The target is acyl carrier protein from Pseudomonas: MNRNEIQQHVFNTIGRILVDKSEIHEDSSFKDLMLDEDDVNELFKQLQDDYGFEFPAAVKLRAVEKPEELILPMLVDLILMLKKDQPKRSGEKTEGTSKE

The starting binder is a nanobody: QVQLQESGGGLVQPGGSLRLSCAASGSISGMKAMGWYRQAPGKQREQVATIFGGRFTFYADSVKGRFTISRDNAKNTVYLQMNSLKPEDTAVYYCNAKGVDPSNELVESWGQGTQVTVSS

Here is the predicted structure of the unmutated complex.
């Protein structure tokens, strides 16, 4: 999946969470989007489920504490770099893909 | 094409410090992240520290609180300050850069590696 596809999916996901799609721009910050903490948590959860990875805690914290510093292009680039294309094996997911 | 040049490795006693440097050159306009990986003999290469977008840093749990990654944007150079070094930090440390090419695909570059040895 290339960057353009990820960008479109992120945009669509935010649009679903906000209910009204007013004023979502490609370079919007999390502050511009007026996401409250529950919206931010839902957005990250959906993207993590869709792409099979977890955002670093520092990113999640920044989205809540300094939302002006996290813009959508950065989120898209993070997904591109962190995503895992694991088909199935949900059983593994419940156990030990764990880290190590 | 991004080229990465590491420096700063060496031999150090437990509890000591080292500072690694990695300078990026070449076609760096699409570069999004730089960082460090390490590989000890007989082990898989593991992520140590990454700096993304000049702002976000990610660390392996084993180095949190002891290692600090930073970037000098003017020099396109990242540094890894390694404090309180332990014998288990002994490894070849590789600089890594990730970016996006004009076709919007992920691209990745590696340095040649620098040896860090922590021994009494």
């Amino acid at each position: 999946m290339n960057r353009n596809e990820i960008q479109q999916h992120v945009f669509n996901t935010i649009g679903r969470i906000l209910v009204d799609k007013s004023e979502i721009h490609e370079d919007s910050s999390f502050k511009d989007l007026m996401l409250d903490e529950d919206d931010v948590n839902e957005l990250f959860k959906q993207l993590q489920d869709d792409y099979g990875f977890e955002f670093p805690a520092a990113v999640k914290l920044r989205a809540v504490e300094k939302p002006e510093e996290l813009i959508l292009p950065m989120l898209v680039d993070l997904i591109l770099m962190l995503k895992k294309d694991q088909p199935k094996r949900s059983g593994e997911k419940t156990e030990g893909t764990s880290k190590e | 094409q991004v080229q990465l040049q590491e420096s700063g490795g060496g031999l150090v006693q437990p509890g000591g410090s080292l500072r690694l440097s990695c300078a990026a050159s070449g076609s760096i306009s699409g570069m999004k992240a730089m960082g460090w990986y390490r590989q000890a003999p007989g082990k898989q290469r593991e992520q140590v520290a990454t700096i993304f977008g000049g702002r976000f840093t990610f660390y392996a749990d084993s180095v949190k609180g002891r290692f600090t990654i930073s970037r000098d944007n003017a020099k396109n150079t990242v540094y890894l300050q390694m404090n309180s070094l332990k014998p288990e930090d002994t490894a070849v440390y590789y600089c890594n850069a990730k970016g996006v090419d004009p076709s919007n695909e992920l691209v990745e570059s590696w340095g040649q590696g620098t040896q860090v040895t922590v021994s009494s």

Residues are numbered sequentially along each chain, without an antibody numbering scheme. All structures and effects on binding here are computed, and none has been tested in the laboratory.

The site centres on a target helix where hydrophobic Met74, Leu78, Leu80, Met81 and Leu82 lie among charged Asp77, Lys84 and Asp85. Beside it are a patch formed by Pro56, Ala58, Val59, Arg62 and Leu70, and the polar N-terminal residues Asn2, Arg3 and Asn4. In the starting binder, Lys32 of CDR1 forms a salt bridge with target Asp77, Phe52, Phe56 and Phe58 of CDR2 cover hydrophobic surface, and CDR3 reaches the N-terminus. This binder is the initial working design, against which new designs are judged until one replaces it.

The first design has glycine in place of Lys32, tryptophan in place of Phe52 and valine in place of Lys98, and it ranks far worse. The original side chains all touch target Met81, and Lys32 also pairs with Asp77. Losing that charge pair while enlarging a central ring could spoil the fit, but the variant cannot be placed reliably on the target, so there are no new contacts to inspect.

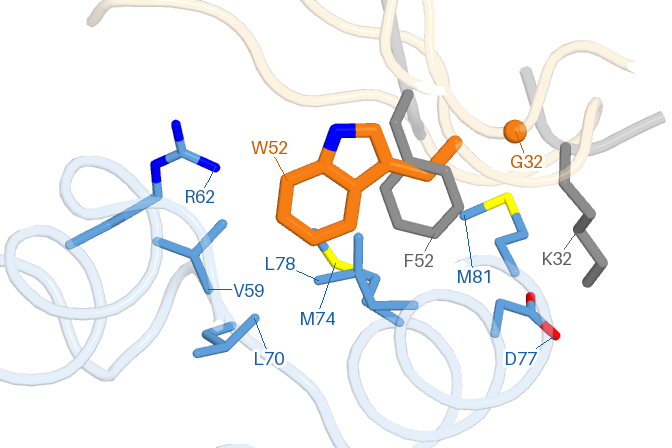
Tryptophan in place of Phe52 and glycine in place of Lys32 near target Asp77, Leu78 and Met81, with old side chains gray, new ones orange and target residues blue. These views use one predicted model apiece and draw its polar contacts as dashes; only those that persist from model to model count as bonds in the text.

Valine in place of Gly53, glutamine in place of Asn104 and aspartate in place of Glu105 are together predicted to improve binding. In CDR2, Val53 rests against target Met74, where glycine has no lasting contact. In CDR3, Gln104 keeps the backbone hydrogen bond to target Arg3 but gives up the bond to Asn4, while Asp105 hydrogen-bonds to Asn2, which the longer glutamate only grazes. The backbone of binder Gly54 also gains a bond to target Arg62, as binder Arg55 loses one to Glu69. Added hydrophobic cover and a better polar fit may both contribute. All three substitutions enter the working design.

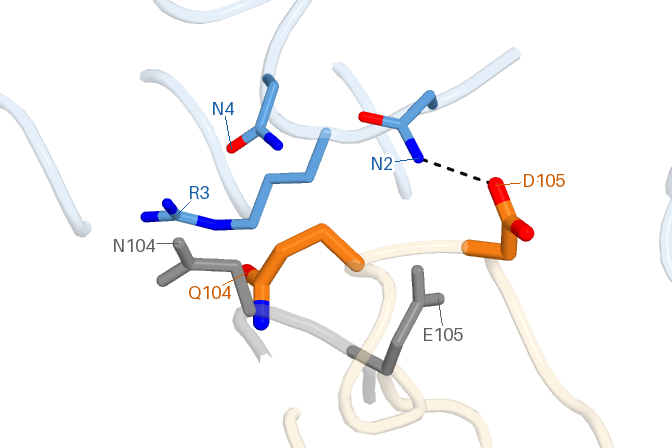
Glutamine in place of Asn104 and aspartate in place of Glu105, beside target Asn2, Arg3 and Asn4.

With serine in place of Gly30, isoleucine in place of Thr57 and isoleucine in place of Val100, the predicted effect is neutral. Position 30 stays off the target, Ile57 just brushes target Pro56, and position 100 trades target Arg3 for Leu80. The binder shifts and gains polar contacts with target Asp85, though its Leu106 leaves Met81. Why these gains bring no net benefit is unclear, and the working design stays as it is.

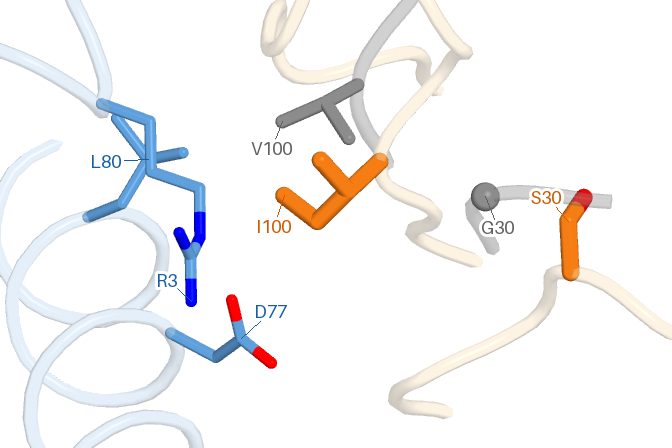
Isoleucine in place of Val100 and serine in place of Gly30, with target Arg3, Asp77 and Leu80.

The next design carries leucine in place of Ile28, aspartate in place of Gly54 and tyrosine in place of Phe58, and the modelled interface deteriorates. Neither residue at 28 engages the target, and Tyr58 gains a contact with target Leu82. Asp54, however, loses the backbone bond to target Arg62 and puts a charge at the edge of hydrophobic Met74. That is a plausible cost, although it is not tested alone. The substitutions are dropped.

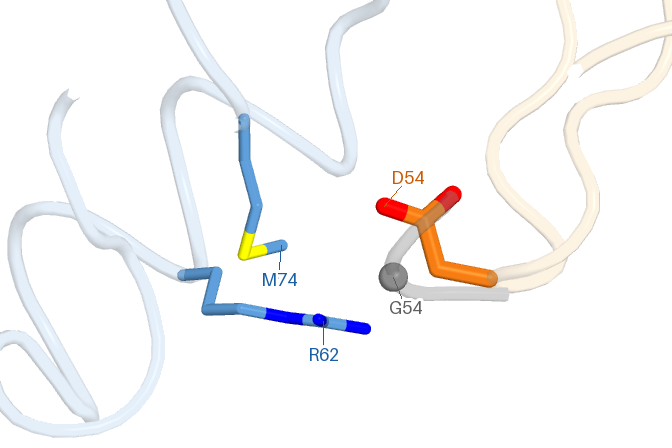
Aspartate in place of Gly54, near target Arg62 and Met74.

Leucine in place of each of Phe52, Val53 and Gly99 leaves the ranking about level. Leu52 touches target Leu78, Met81 and Leu82 just as phenylalanine does, Leu53 spreads from Met74 onto Asp77, Leu78 and Met81, and Leu99 finds no stable partner. The binder also moves, breaking the bond from its Gly54 to target Arg62 and bringing its Arg55 near that same positive charge. These costs may cancel the wider packing, and nothing is carried forward.

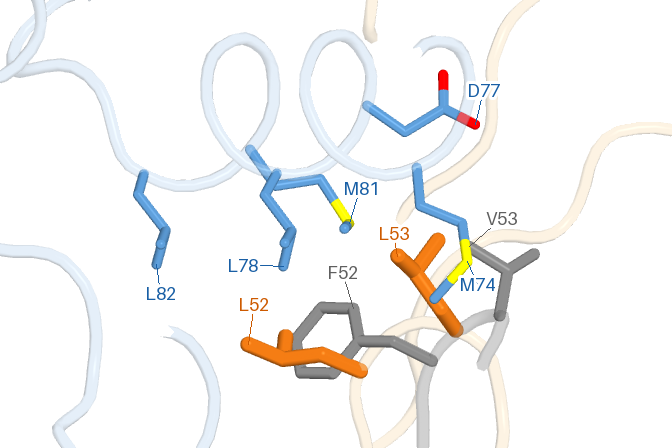
Leucine in place of Phe52 and of Val53, against target Met74, Asp77, Leu78, Met81 and Leu82.

Tyrosine in place of Phe52, combined with tryptophan in place of Phe56, is predicted to stabilize the complex. Tyr52 keeps the ring's contacts with target Leu78, Met81 and Leu82 and adds a hydrogen bond to Asp85. Tyrosine suits such a boundary, where a hydrophobic patch ends at a carboxylate. The binder's framework residue Tyr37 also bonds to Asp85. Trp56 retains the phenylalanine's contacts, adding target Met74 and a hydrogen bond to the backbone of Ala58. Both substitutions join the working design.

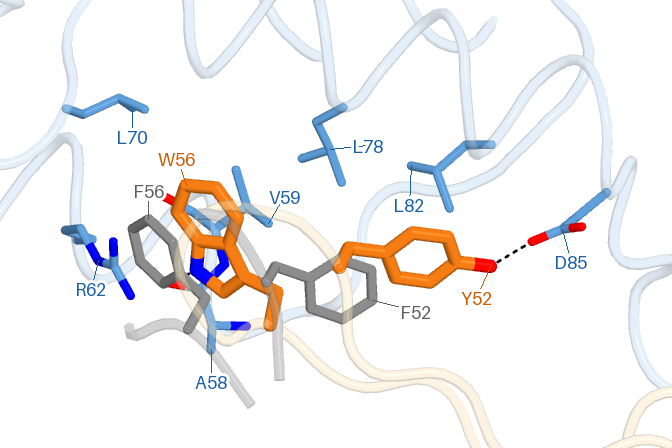
Tryptophan in place of Phe56 and tyrosine in place of Phe52, with target Ala58, Arg62, Leu78, Leu82 and Asp85.

Phenylalanine in place of Trp56, a lone reversion, ranks better. The smaller ring gives up target Met74 and the bond to Ala58 but still sits among Ala58, Val59, Arg62, Leu70 and Leu78. The contacts do not explain the gain; perhaps tryptophan fits only with some strain. This becomes the working design. It differs from the one that preceded the paired aromatic substitutions only by Tyr52, so the tyrosine can now be credited with a predicted benefit of its own.

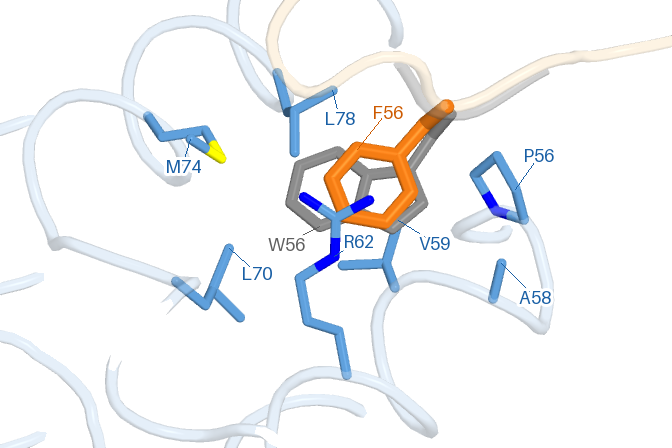
Phenylalanine in place of Trp56, among target Ala58, Val59, Arg62, Leu70, Met74 and Leu78.

On its own, isoleucine in place of Val100 makes no appreciable difference to predicted binding. The longer CDR3 side chain keeps target Arg3 and reaches Leu80 and Met81 as well. Evidently this extra contact is worth little, and the working design keeps valine.

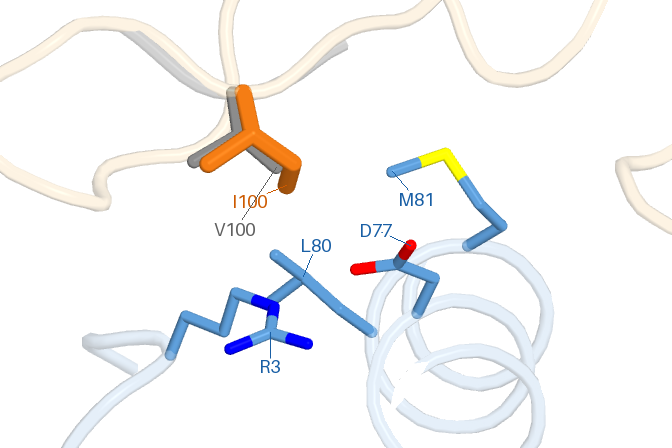
Isoleucine in place of Val100, near target Arg3, Asp77, Leu80 and Met81.

Leucine in place of Tyr52 and glycine in place of Glu108 are predicted to impair binding severely. Leu52 holds target Leu78 and Met81 but loses Leu82 and has no hydroxyl to offer Asp85. Gly108 removes a CDR3 salt bridge to target Lys84. The binder shifts, and its Tyr37 also lets go of Asp85. Since leucine was tolerated earlier in a design where it replaced phenylalanine, the lost polar links are a likely part of the cost. Neither substitution is kept.

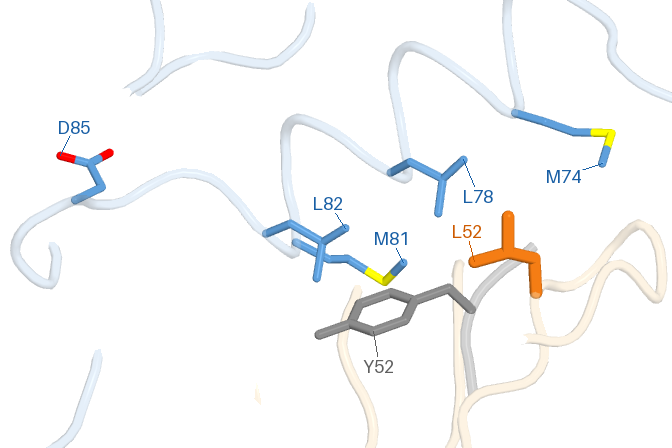
Leucine in place of Tyr52, with target Leu78, Met81, Leu82 and Asp85.

For phenylalanine in place of Gly54, arginine in place of Lys98 and asparagine in place of Gln104, the predicted effect is strongly negative. The contacts give little warning: Arg98 preserves the salt bridge to target Asp85, Asn104 gains hydrogen bonds at the target's N-terminus, and Phe54 keeps the backbone bond to Arg62. Phe54 does take over target Met74 from binder Val53, which may signal crowding in CDR2. The working design is unchanged.

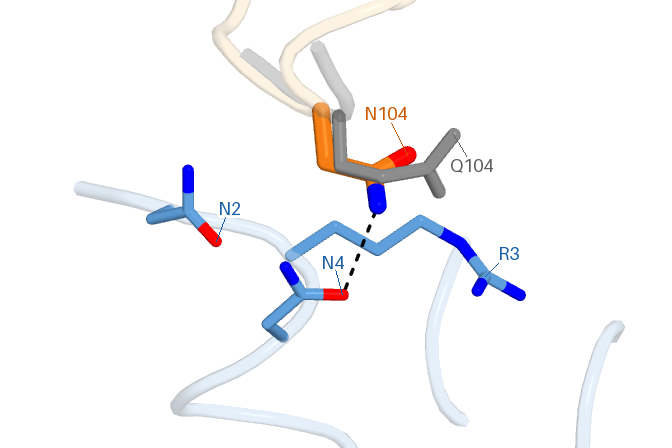
Asparagine in place of Gln104, beside target Asn2, Arg3 and Asn4.

A design with leucine in place of Gly54 and aspartate in place of Thr57 ranks far worse. Leu54 retains the backbone bond to target Arg62 and touches Met74, while binder Val53 loses target Leu78. Position 57 has no persistent contact before or after. Glycine can adopt backbone shapes that other residues resist, so the loop may need it at 54, though the new charge at 57 could also matter. Both substitutions are discarded.

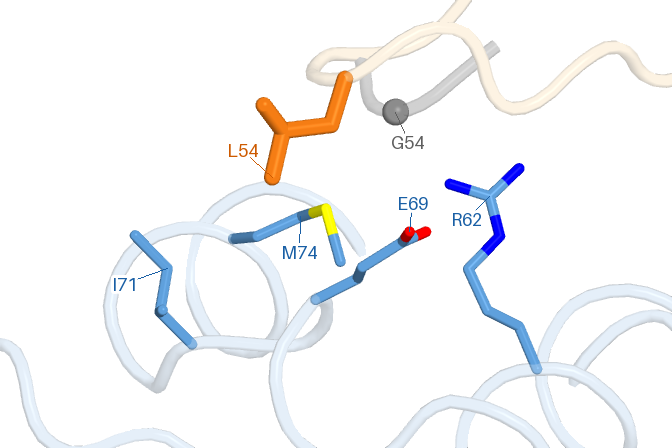
Leucine in place of Gly54, near target Arg62, Glu69, Ile71 and Met74.

Methionine in place of Phe56, valine in place of Ser103 and asparagine in place of Asp105 are predicted to destabilize the complex greatly. Both CDR3 positions keep their hydrogen bonds to target Asn2, although 105 loses its charge. Met56 exchanges target Ala58 for Met74, and binder Ala33 comes away from Met81. A flexible chain may fill the pocket less well than a rigid ring, or a negative charge may be useful near target Arg3. The working design stands.

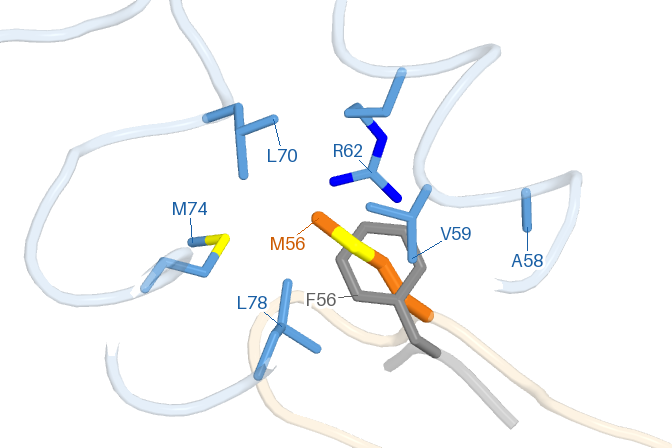
Methionine in place of Phe56, among target Ala58, Val59, Arg62, Leu70, Met74 and Leu78.

With isoleucine in place of each of Thr57, Phe58 and Val100, the modelled interface improves. Phe58 in the working design only skims target Pro87, whereas Ile58 settles against Pro56 and Gln86. Ile57 stays clear of the target, and Ile100 adds Leu80 to its contact with Arg3. Because the substitutions at 57 and 100 appeared earlier without benefit, Ile58 is the likeliest contributor, although it may depend on the others. All three pass into the working design.

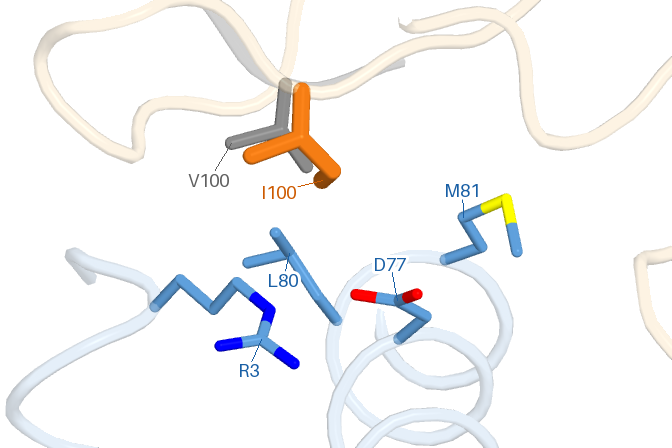
Isoleucine in place of Val100, with target Arg3, Asp77, Leu80 and Met81.

Histidine in place of Lys32, glutamate in place of Gly54 and arginine in place of Lys98 have a large negative predicted effect. His32 still touches target Asp77 and Met81, but this shorter, mostly neutral side chain forms no salt bridge. Glu54 loses the backbone bond to target Arg62. Arg98 keeps the pairing with Asp85 and adds a bond to the backbone of Met81, which apparently cannot make up for the losses. None is adopted.

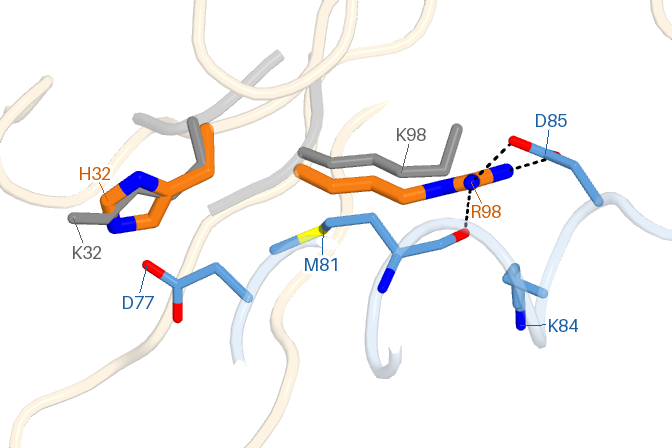
Arginine in place of Lys98 and histidine in place of Lys32, with target Asp77, Met81, Lys84 and Asp85.

Alanine in place of Ile58, lysine in place of Gln104 and valine in place of Leu106 are predicted to impair binding. The small alanine no longer reaches target Pro56 or Gln86. Lys104 keeps the backbone bond to target Arg3 but sets a positive charge beside it, and binder Asp105 loses its bond to Asn2. Val106 extends from target Leu80 to Met81 and Lys84, yet lost packing and repulsion probably outweigh that. The working design is retained.

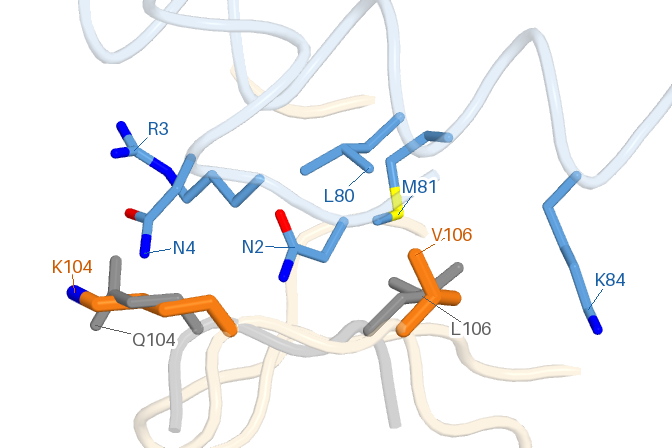
Lysine in place of Gln104 and valine in place of Leu106, with target Asn2, Arg3, Asn4, Leu80, Met81 and Lys84.

Given glutamate in place of Tyr52, leucine in place of Gly54 and tyrosine in place of Asp105, the modelled interface deteriorates sharply. Glu52 keeps only target Met81, losing Leu78, Leu82 and the bond to Asp85; a carboxylate is a poor match for a hydrophobic patch flanked by acids. Leu54 touches target Met74 without bonding to Arg62, and Tyr105 leans on Asn2 without a hydrogen bond. The binder shifts and loses its framework bonds to target Asp85 and Gln86. Any of the substitutions could contribute, and all are set aside.

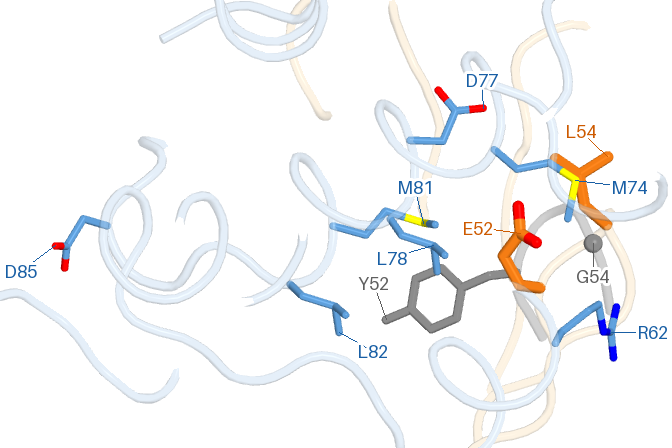
Glutamate in place of Tyr52 and leucine in place of Gly54, with target Arg62, Met74, Leu78, Met81, Leu82 and Asp85.

The best design overall carries Tyr52, Val53, Ile57, Ile58, Ile100, Gln104 and Asp105. It ranks far better than the starting binder, and its interface is predicted with confidence.

Its sequence is: QVQLQESGGGLVQPGGSLRLSCAASGSISGMKAMGWYRQAPGKQREQVATIYVGRFIIYADSVKGRFTISRDNAKNTVYLQMNSLKPEDTAVYYCNAKGIDPSQDLVESWGQGTQVTVSS

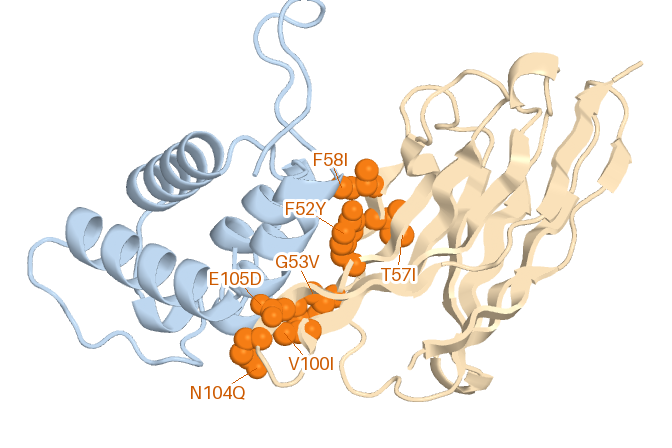
The whole final complex, with the target pale blue, the binder pale orange and side chains that differ from the start as orange spheres.

The predictions favor a binder that covers the hydrophobic face of the target helix with CDR2 and answers the charges around it. The clearest preferences are tyrosine at 52, lying on target Leu78, Met81 and Leu82 while bonding to Asp85, and phenylalanine over tryptophan at 56, in the pocket by target Val59 and Leu70. Grouped substitutions also support branched hydrophobic residues at 53 and 58. Around this core, the favored design pairs binder Lys32, Lys98 and Glu108 with target Asp77, Asp85 and Lys84 respectively, and holds the target's N-terminus through the backbone of Ser103 and Gln104 and the short acid Asp105. Position 100 accepts valine or isoleucine.

The predictions argue against replacing binder Gly54, since every design that does so ranks worse, though always alongside other substitutions. With the same caution, they disfavor removing the salt bridges, an acid at 52, methionine at 56, a very small residue at 58 and a positive charge beside target Arg3. Extra contacts alone are no sure sign of better predicted binding.